The target is damage-inducible protein DinB, from the FCB group.

Target sequence: MNHLHRLFAHMAWADDRALKSLHDSRSSVAGAMAIYSHVLGAEHTWLTRITGAKAAMAVWPTLTLEECARVGRENVEAFERIIADATAEQLHGGITYRNSAGDEFTSSLEDILLHVALHGAYHRAQVALMLRSAGETPATTDYIFFTRGAPAATQPPR

Starting minibinder: SAEEEAIRTRAAALFEAAQYGGDRAALRRFRRLFRRGEDRELRRAIREFLAEEEFTRDQQDLGIETFIELLREEAR

Predicted starting complex, target first:
Amino acid sequence: MNHLHRLFAHMAWADDRALKSLHDSRSSVAGAMAIYSHVLGAEHTWLTRITGAKAAMAVWPTLTLEECARVGRENVEAFERIIADATAEQLHGGITYRNSAGDEFTSSLEDILLHVALHGAYHRAQVALMLRSAGETPATTDYIFFTRGAPAATQPPR
Amino acid sequence: SAEEEAIRTRAAALFEAAQYGGDRAALRRFRRLFRRGEDRELRRAIREFLAEEEFTRDQQDLGIETFIELLREEAR
């Protein structure tokens, strides 16, 4: 449980730093924005798969910077509630869902949570390199840098 | 249409992003298949890649055409 709280505190911190890097960019960053928006769309989609709620956006959404800030905050808050309320039985319990192609799967809640964090880290690295290729200097989002700056519970607001 | 243009933009962004990280292997395979003229295998490989990125089946069709256009541009 404590490791999941730390992992999602990192996600909150990393999502915010990537967003600031996009906000501060002077170059056209439409590609990086599309990949970053997908990170948030995927987070939302996995929340709907966990909770059974109706999706409010696509897996690949078109979002403004203001919408990214709002969606990112909402996503993190929802995941934090899921982690805080989950029992060990619920973490190992299966969740049945359909992917965007309509294929059915069952995965444990714990594996879904790990996937969300790892998926975000993967694409944020792509965003950072796209920004660097455009001549920008994006902030690092590596987990170890997060551990050097603040405890998971004290991540600043986004 | 505006909807189709958004799908092409997302696919183009993914193609650009694939140059970074583990997706480089997939992109190298697409380039190899393209150079060999193996169009059916290329389209299948791109479709599988887009499905893993959660493109819907309709979006995959536009995404495949976008990837092939970008591969053609690289080859010029």

Nothing here rests on measurement: every structure and every outcome is a computed prediction.

## Design 1

Q: What does Gly22→Met, in a binder loop, do to the starting design?

A: The predicted effect is negative. Glycine only grazes target Tyr122, while methionine packs against it. The added contact does not explain the loss; perhaps the loop needs glycine's backbone freedom. The starting design remains the incumbent, the best so far.

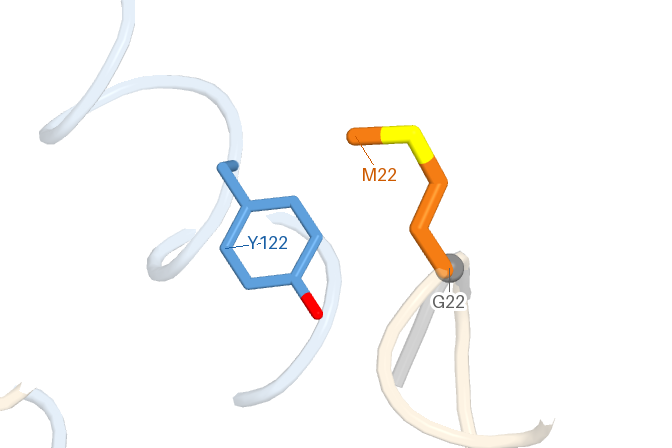
Gly22→Met beside target Tyr122, with the old residue gray, the new one orange and the target blue. Dashes in these pictures mark polar contacts in a single prediction; the text follows the consensus of the predictions, so the two can differ.

## Design 2

Q: How does Tyr20→Glu fare in the same loop?

A: It is predicted to impair binding. Tyrosine lies against target Leu129 and Met130 and hydrogen-bonds to Ser133. The variant cannot be placed reliably, but a charged carboxylate probably suits that nonpolar patch poorly.

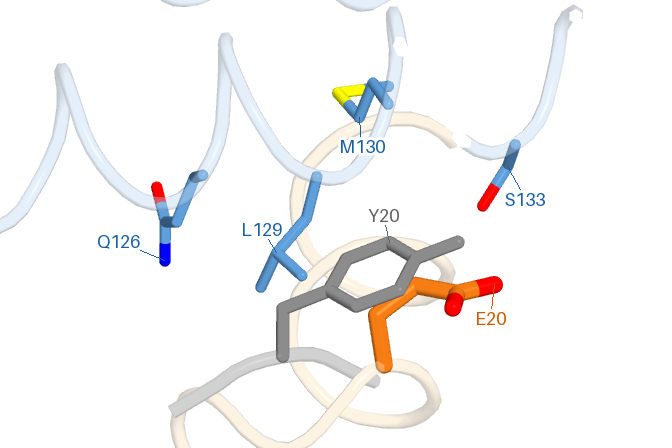
Tyr20→Glu with target Gln126, Leu129, Met130 and Ser133.

## Design 3

Q: What follows from Leu14→Val/Thr56→His, in the binder's first helix and a later loop?

A: The pair is expected to reduce affinity. Leu14 rests on target Trp60, whereas Thr56 hardly reaches target Ser100. Shorter valine may lose the tryptophan contact, but the new arrangement is uncertain and neither edit can be blamed alone.

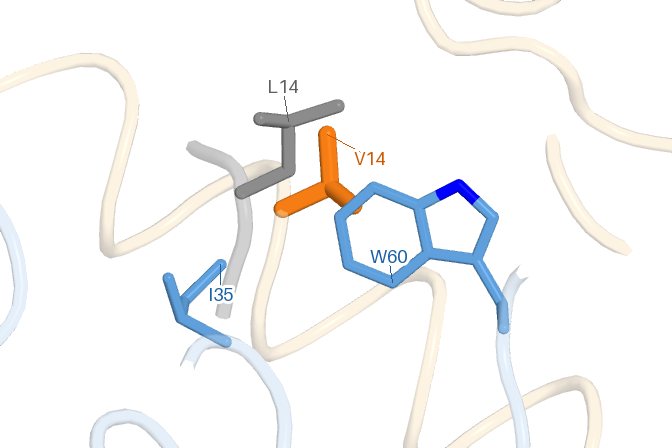
Leu14→Val with target Ile35 and Trp60.

## Design 4

Q: Phe55→Tyr adds a hydroxyl to a binder loop residue. What is the effect?

A: It is predicted to be very harmful. Phenylalanine packs against target Trp60, and no dependable pose emerges with tyrosine. The site may lack room or a polar partner for the hydroxyl.

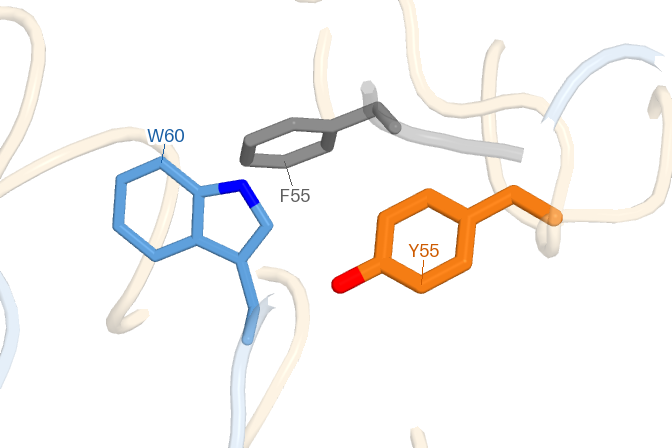
Phe55→Tyr, laid onto the earlier design's pose, beside target Trp60.

## Design 5

Q: What happens with Leu14→Phe/Asp23→Arg, in the binder's first and second helices?

A: The predicted effect is strongly negative. Leu14 contacts target Trp60, while Asp23 packs against target Tyr122 and hydrogen-bonds to it and Gln126. The variant's binding mode is unresolved. Extra bulk at either site, or the charge reversal, could be responsible.

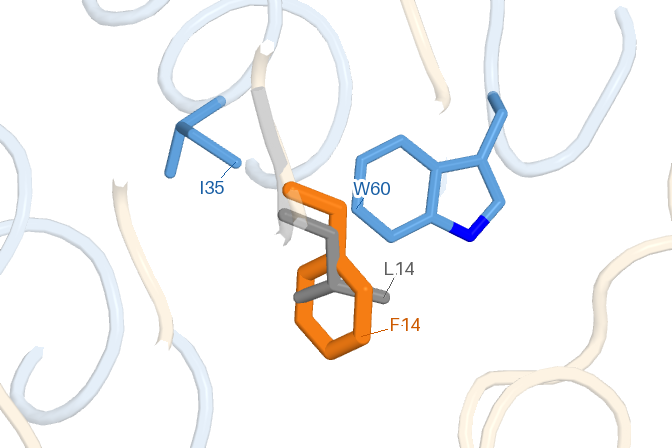
Leu14→Phe with target Ile35 and Trp60.

## Design 6

Q: How does the binder's first helix take Glu16→Tyr?

A: Affinity is expected to fall sharply. Glutamate lies against target Met130, but the tyrosine variant has no trustworthy placement, so contacts cannot explain the loss. A rigid ring may fit less easily than a flexible chain.

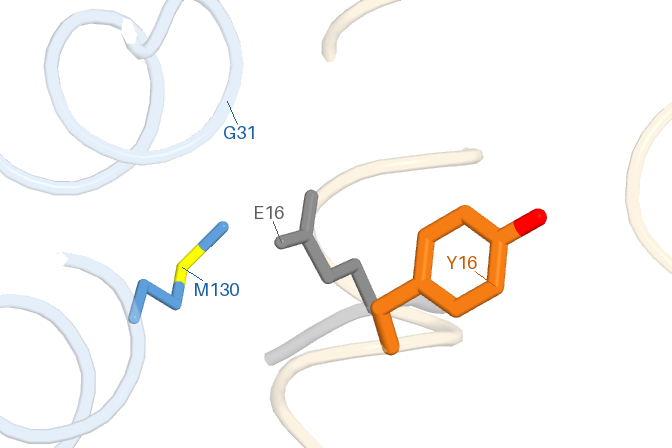
Glu16→Tyr with target Gly31 and Met130.

## Design 7

Q: What does Asp23→Asn do in the binder's second helix?

A: This edit is predicted to be harmful. Asparagine keeps a hydrogen bond to target Tyr122, but loses the packing and backbone hydrogen bond there, along with the bond to target Gln126. Since size hardly changes, the carboxylate's ability to accept hydrogen bonds probably matters.

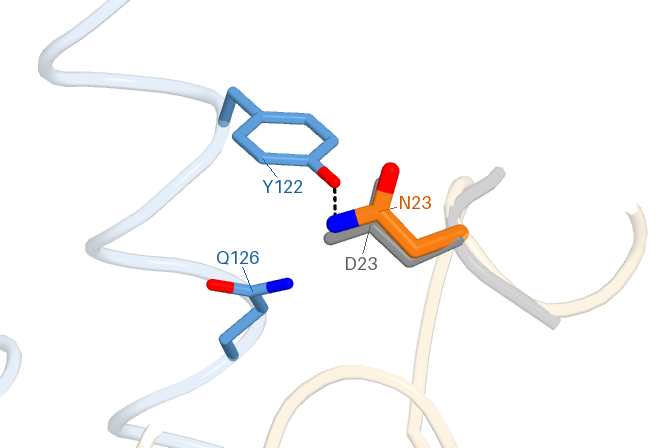
Asp23→Asn with target Tyr122 and Gln126.

## Design 8

Q: How does Glu53→His fare in the binder's third helix?

A: It is predicted to improve binding. Histidine retains the backbone hydrogen bond to target Trp60 but gives up glutamate's bond to target His123. Elsewhere, binder Glu54 gains packing against target Ser100, and binder Arg10 loses its hydrogen bond to target Thr62. Better seating of the neighboring loop is possible, though the contacts do not clearly explain the gain. This design becomes the incumbent, carrying His53 forward.

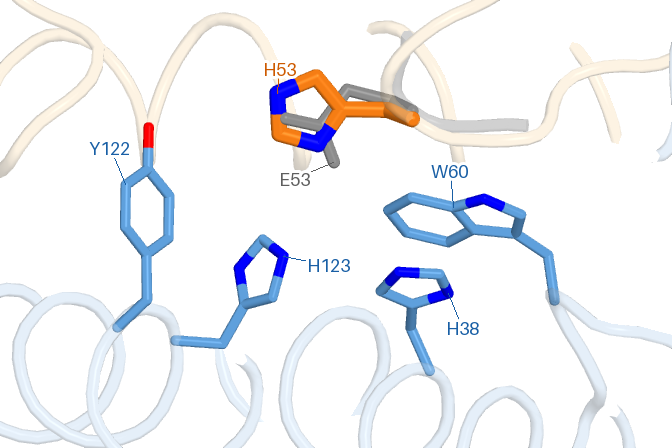
Glu53→His with target His38, Trp60, Tyr122 and His123.

## Design 9

Q: What comes of adding Tyr20→Leu/Glu54→Asp, both in binder loops?

A: Together they are expected to reduce affinity greatly. Leucine still touches target Leu129 and Met130 but cannot hydrogen-bond to Ser133. Aspartate gains contact with target His38 while losing the salt bridge to Arg49 and part of the bonding to Ser100. Contacts also shift along the binder's first helix, where Ala17 loses its hold on target Ile35 and Met130. Either edit could contribute.

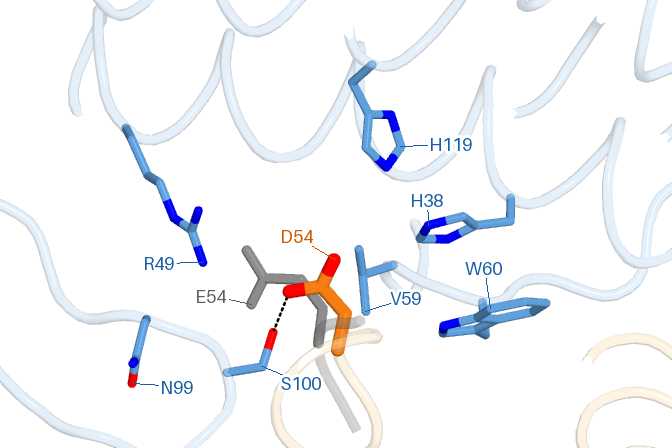
Glu54→Asp amid target residues including His38, Arg49, Val59 and Ser100.

## Design 10

Q: How do the loop edits Gly22→Met/Glu54→Asp compare with the incumbent?

A: Their predicted effect is strongly negative. Methionine settles against target Tyr122, aspartate again misses target Arg49, and binder Leu14 comes away from target Trp60. The new packing apparently cannot offset the losses.

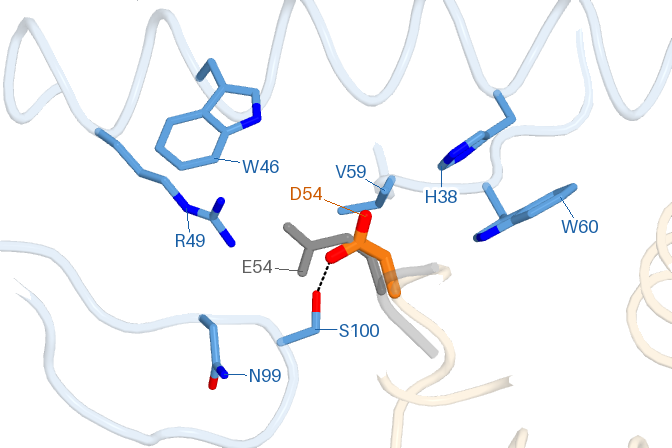
Glu54→Asp with nearby target His38, Arg49, Trp60 and Ser100.

## Design 11

Q: What does Gly22→Met do alone, now that the binder carries His53?

A: It is predicted to impair binding severely. Methionine again adds packing against target Tyr122. Among other shifts, binder Arg10 regains its bond to target Thr62, and binder Ala17 loses contact with target Met130. Losses on both backgrounds suggest that glycine supports the loop's shape.

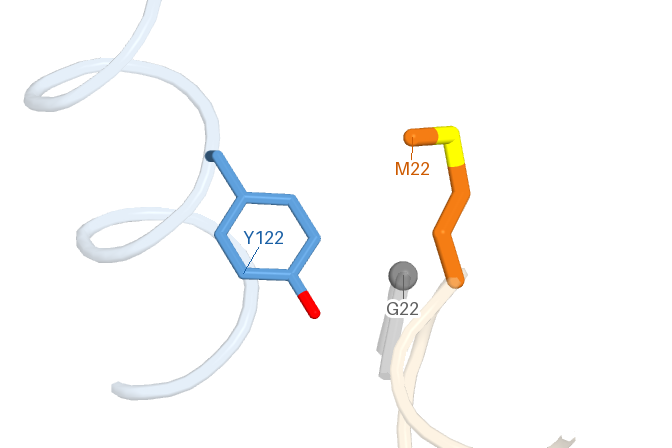
Gly22→Met beside target Tyr122.

## Design 12

Q: And what of Glu54→Asp by itself?

A: The predicted effect is negative. Aspartate touches target His38 and Val59 and keeps a hydrogen bond to Ser100. However, it loses the Arg49 salt bridge, plus the packing and backbone-mediated bonds with Ser100. The charge is unchanged, so glutamate's longer reach probably makes the difference.

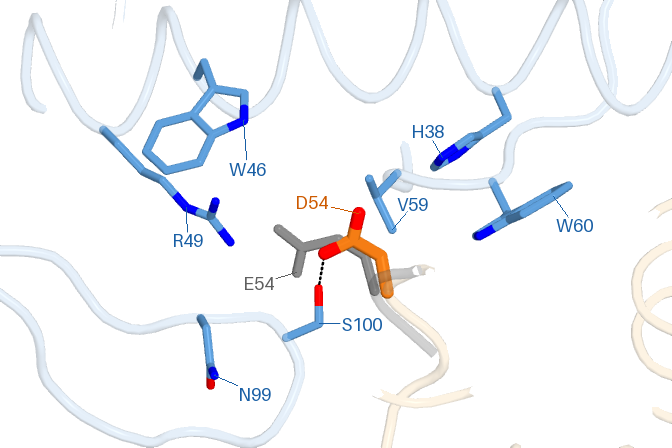
Glu54→Asp with target residues including His38, Arg49, Val59 and Ser100.

## Design 13

Q: How does Tyr20→Leu fare on its own?

A: It is predicted to be very harmful. The variant cannot be positioned with confidence. Leucine is nonpolar, but lacks both the ring that covers target Leu129 and Met130 and the hydroxyl that reaches Ser133, suggesting that hydrophobicity alone is insufficient.

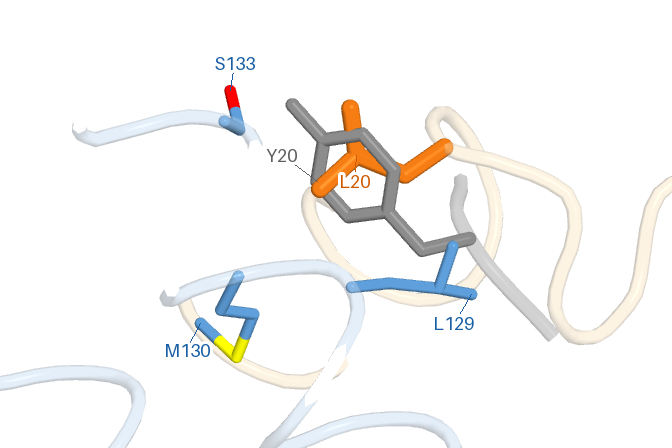
Tyr20→Leu with target Leu129, Met130 and Ser133.

## Design 14

Q: What is the effect of Leu14→Gln in the binder's first helix?

A: A large drop in affinity is expected. A polar amide replaces the leucine lying against target Trp60, and the resulting pose is uncertain. This site probably needs leucine's nonpolar shape, which also fits the valine and phenylalanine designs, although those carried other edits.

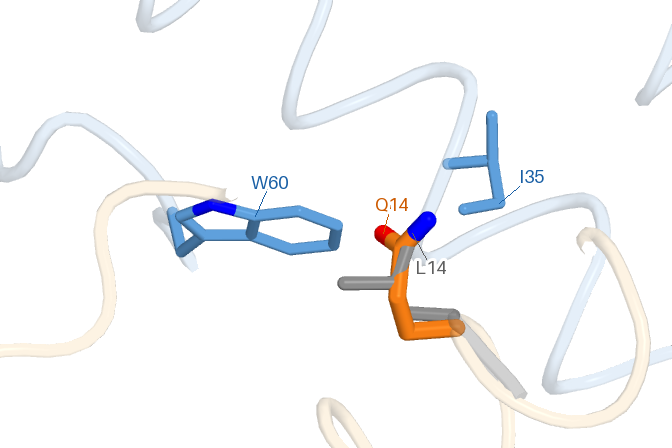
Leu14→Gln with target Ile35 and Trp60.

## Design 15

Q: What happens with Arg10→Asn/Arg57→Leu, in the binder's first and fourth helices?

A: The pair is expected to enhance affinity. Like arginine, Asn10 packs against target Trp60 and hydrogen-bonds to its backbone. Leu57 stays against target Ala101 but loses the bond to its backbone and the salt bridge to Asp103. Binder Ala13 gains packing against target Ile35. Shorter side chains may cost less to hold in place, but the contacts offer no clear explanation and neither edit is isolated. Both enter the new incumbent.

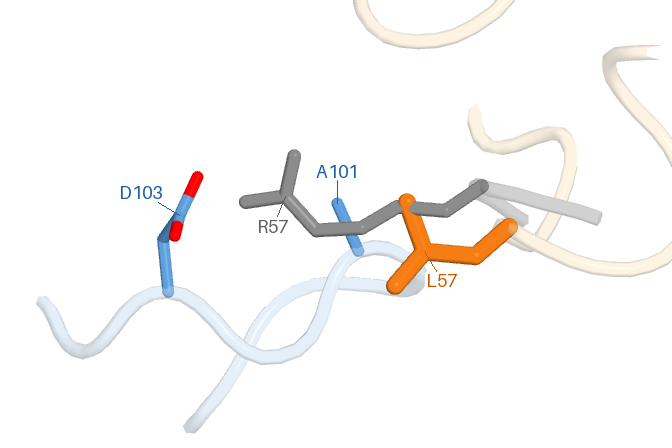
Arg57→Leu with target Ala101 and Asp103.

## Design 16

Q: With Asn10 and Leu57 in the binder, what does Tyr20→Leu do?

A: It is predicted to impair binding greatly. Leucine keeps contact with target Leu129 and Met130 but loses the Ser133 hydrogen bond. Binder Asn10's hydrogen bond and Leu14's packing with target Trp60 also disappear, as does binder Ala17's contact with target Ile35. Tyrosine may therefore help seat the whole first helix. The incumbent stands.

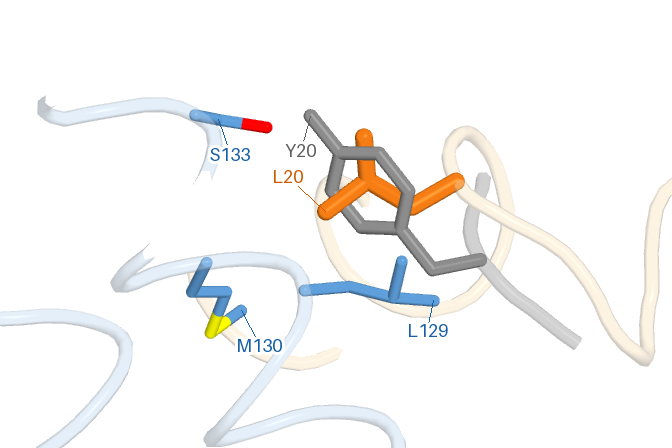
Tyr20→Leu beside target Leu129, Met130 and Ser133.

## What this target wants

The best design carries Arg10→Asn/Glu53→His/Arg57→Leu. It is predicted to bind far better than the start, with a confidently modelled interface.

Final sequence: SAEEEAIRTNAAALFEAAQYGGDRAALRRFRRLFRRGEDRELRRAIREFLAEHEFTLDQQDLGIETFIELLREEAR

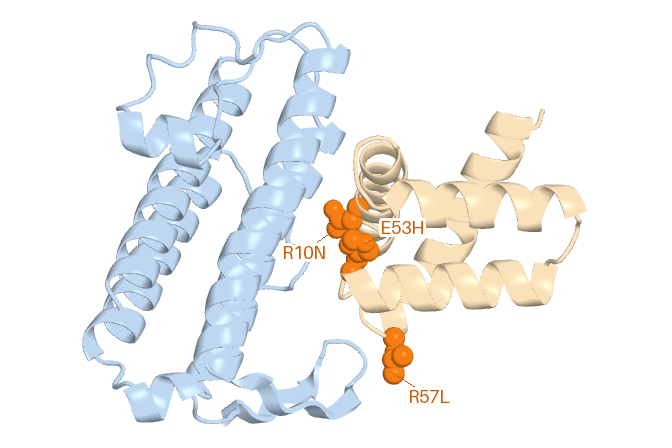
The final complex, with the target pale blue, the binder pale orange and the side chains that differ from the start as orange spheres.

The predictions favor nonpolar packing around target Trp60 from binder Leu14 and Phe55, supported by hydrogen bonds from Asn10 and the backbone of His53. Small binder Ala13 and Ala17 sit against target Ile35, and binder Glu16 against target Met130.

They also favor precisely placed polar groups on the binder: Tyr20, whose ring covers target Leu129 and Met130 as its hydroxyl reaches Ser133; Asp23, beside flexible Gly22, for target Tyr122; and Glu54, long enough to engage target Arg49 and Ser100. Histidine is preferred to glutamate at binder position 53, while Asn10 and Leu57 are supported only as a pair.

The predictions argue against shortening Glu54, neutralizing Asp23, adding polarity at Leu14 or Phe55, replacing Tyr20 with leucine or glutamate, and adding bulk at Glu16 or Gly22.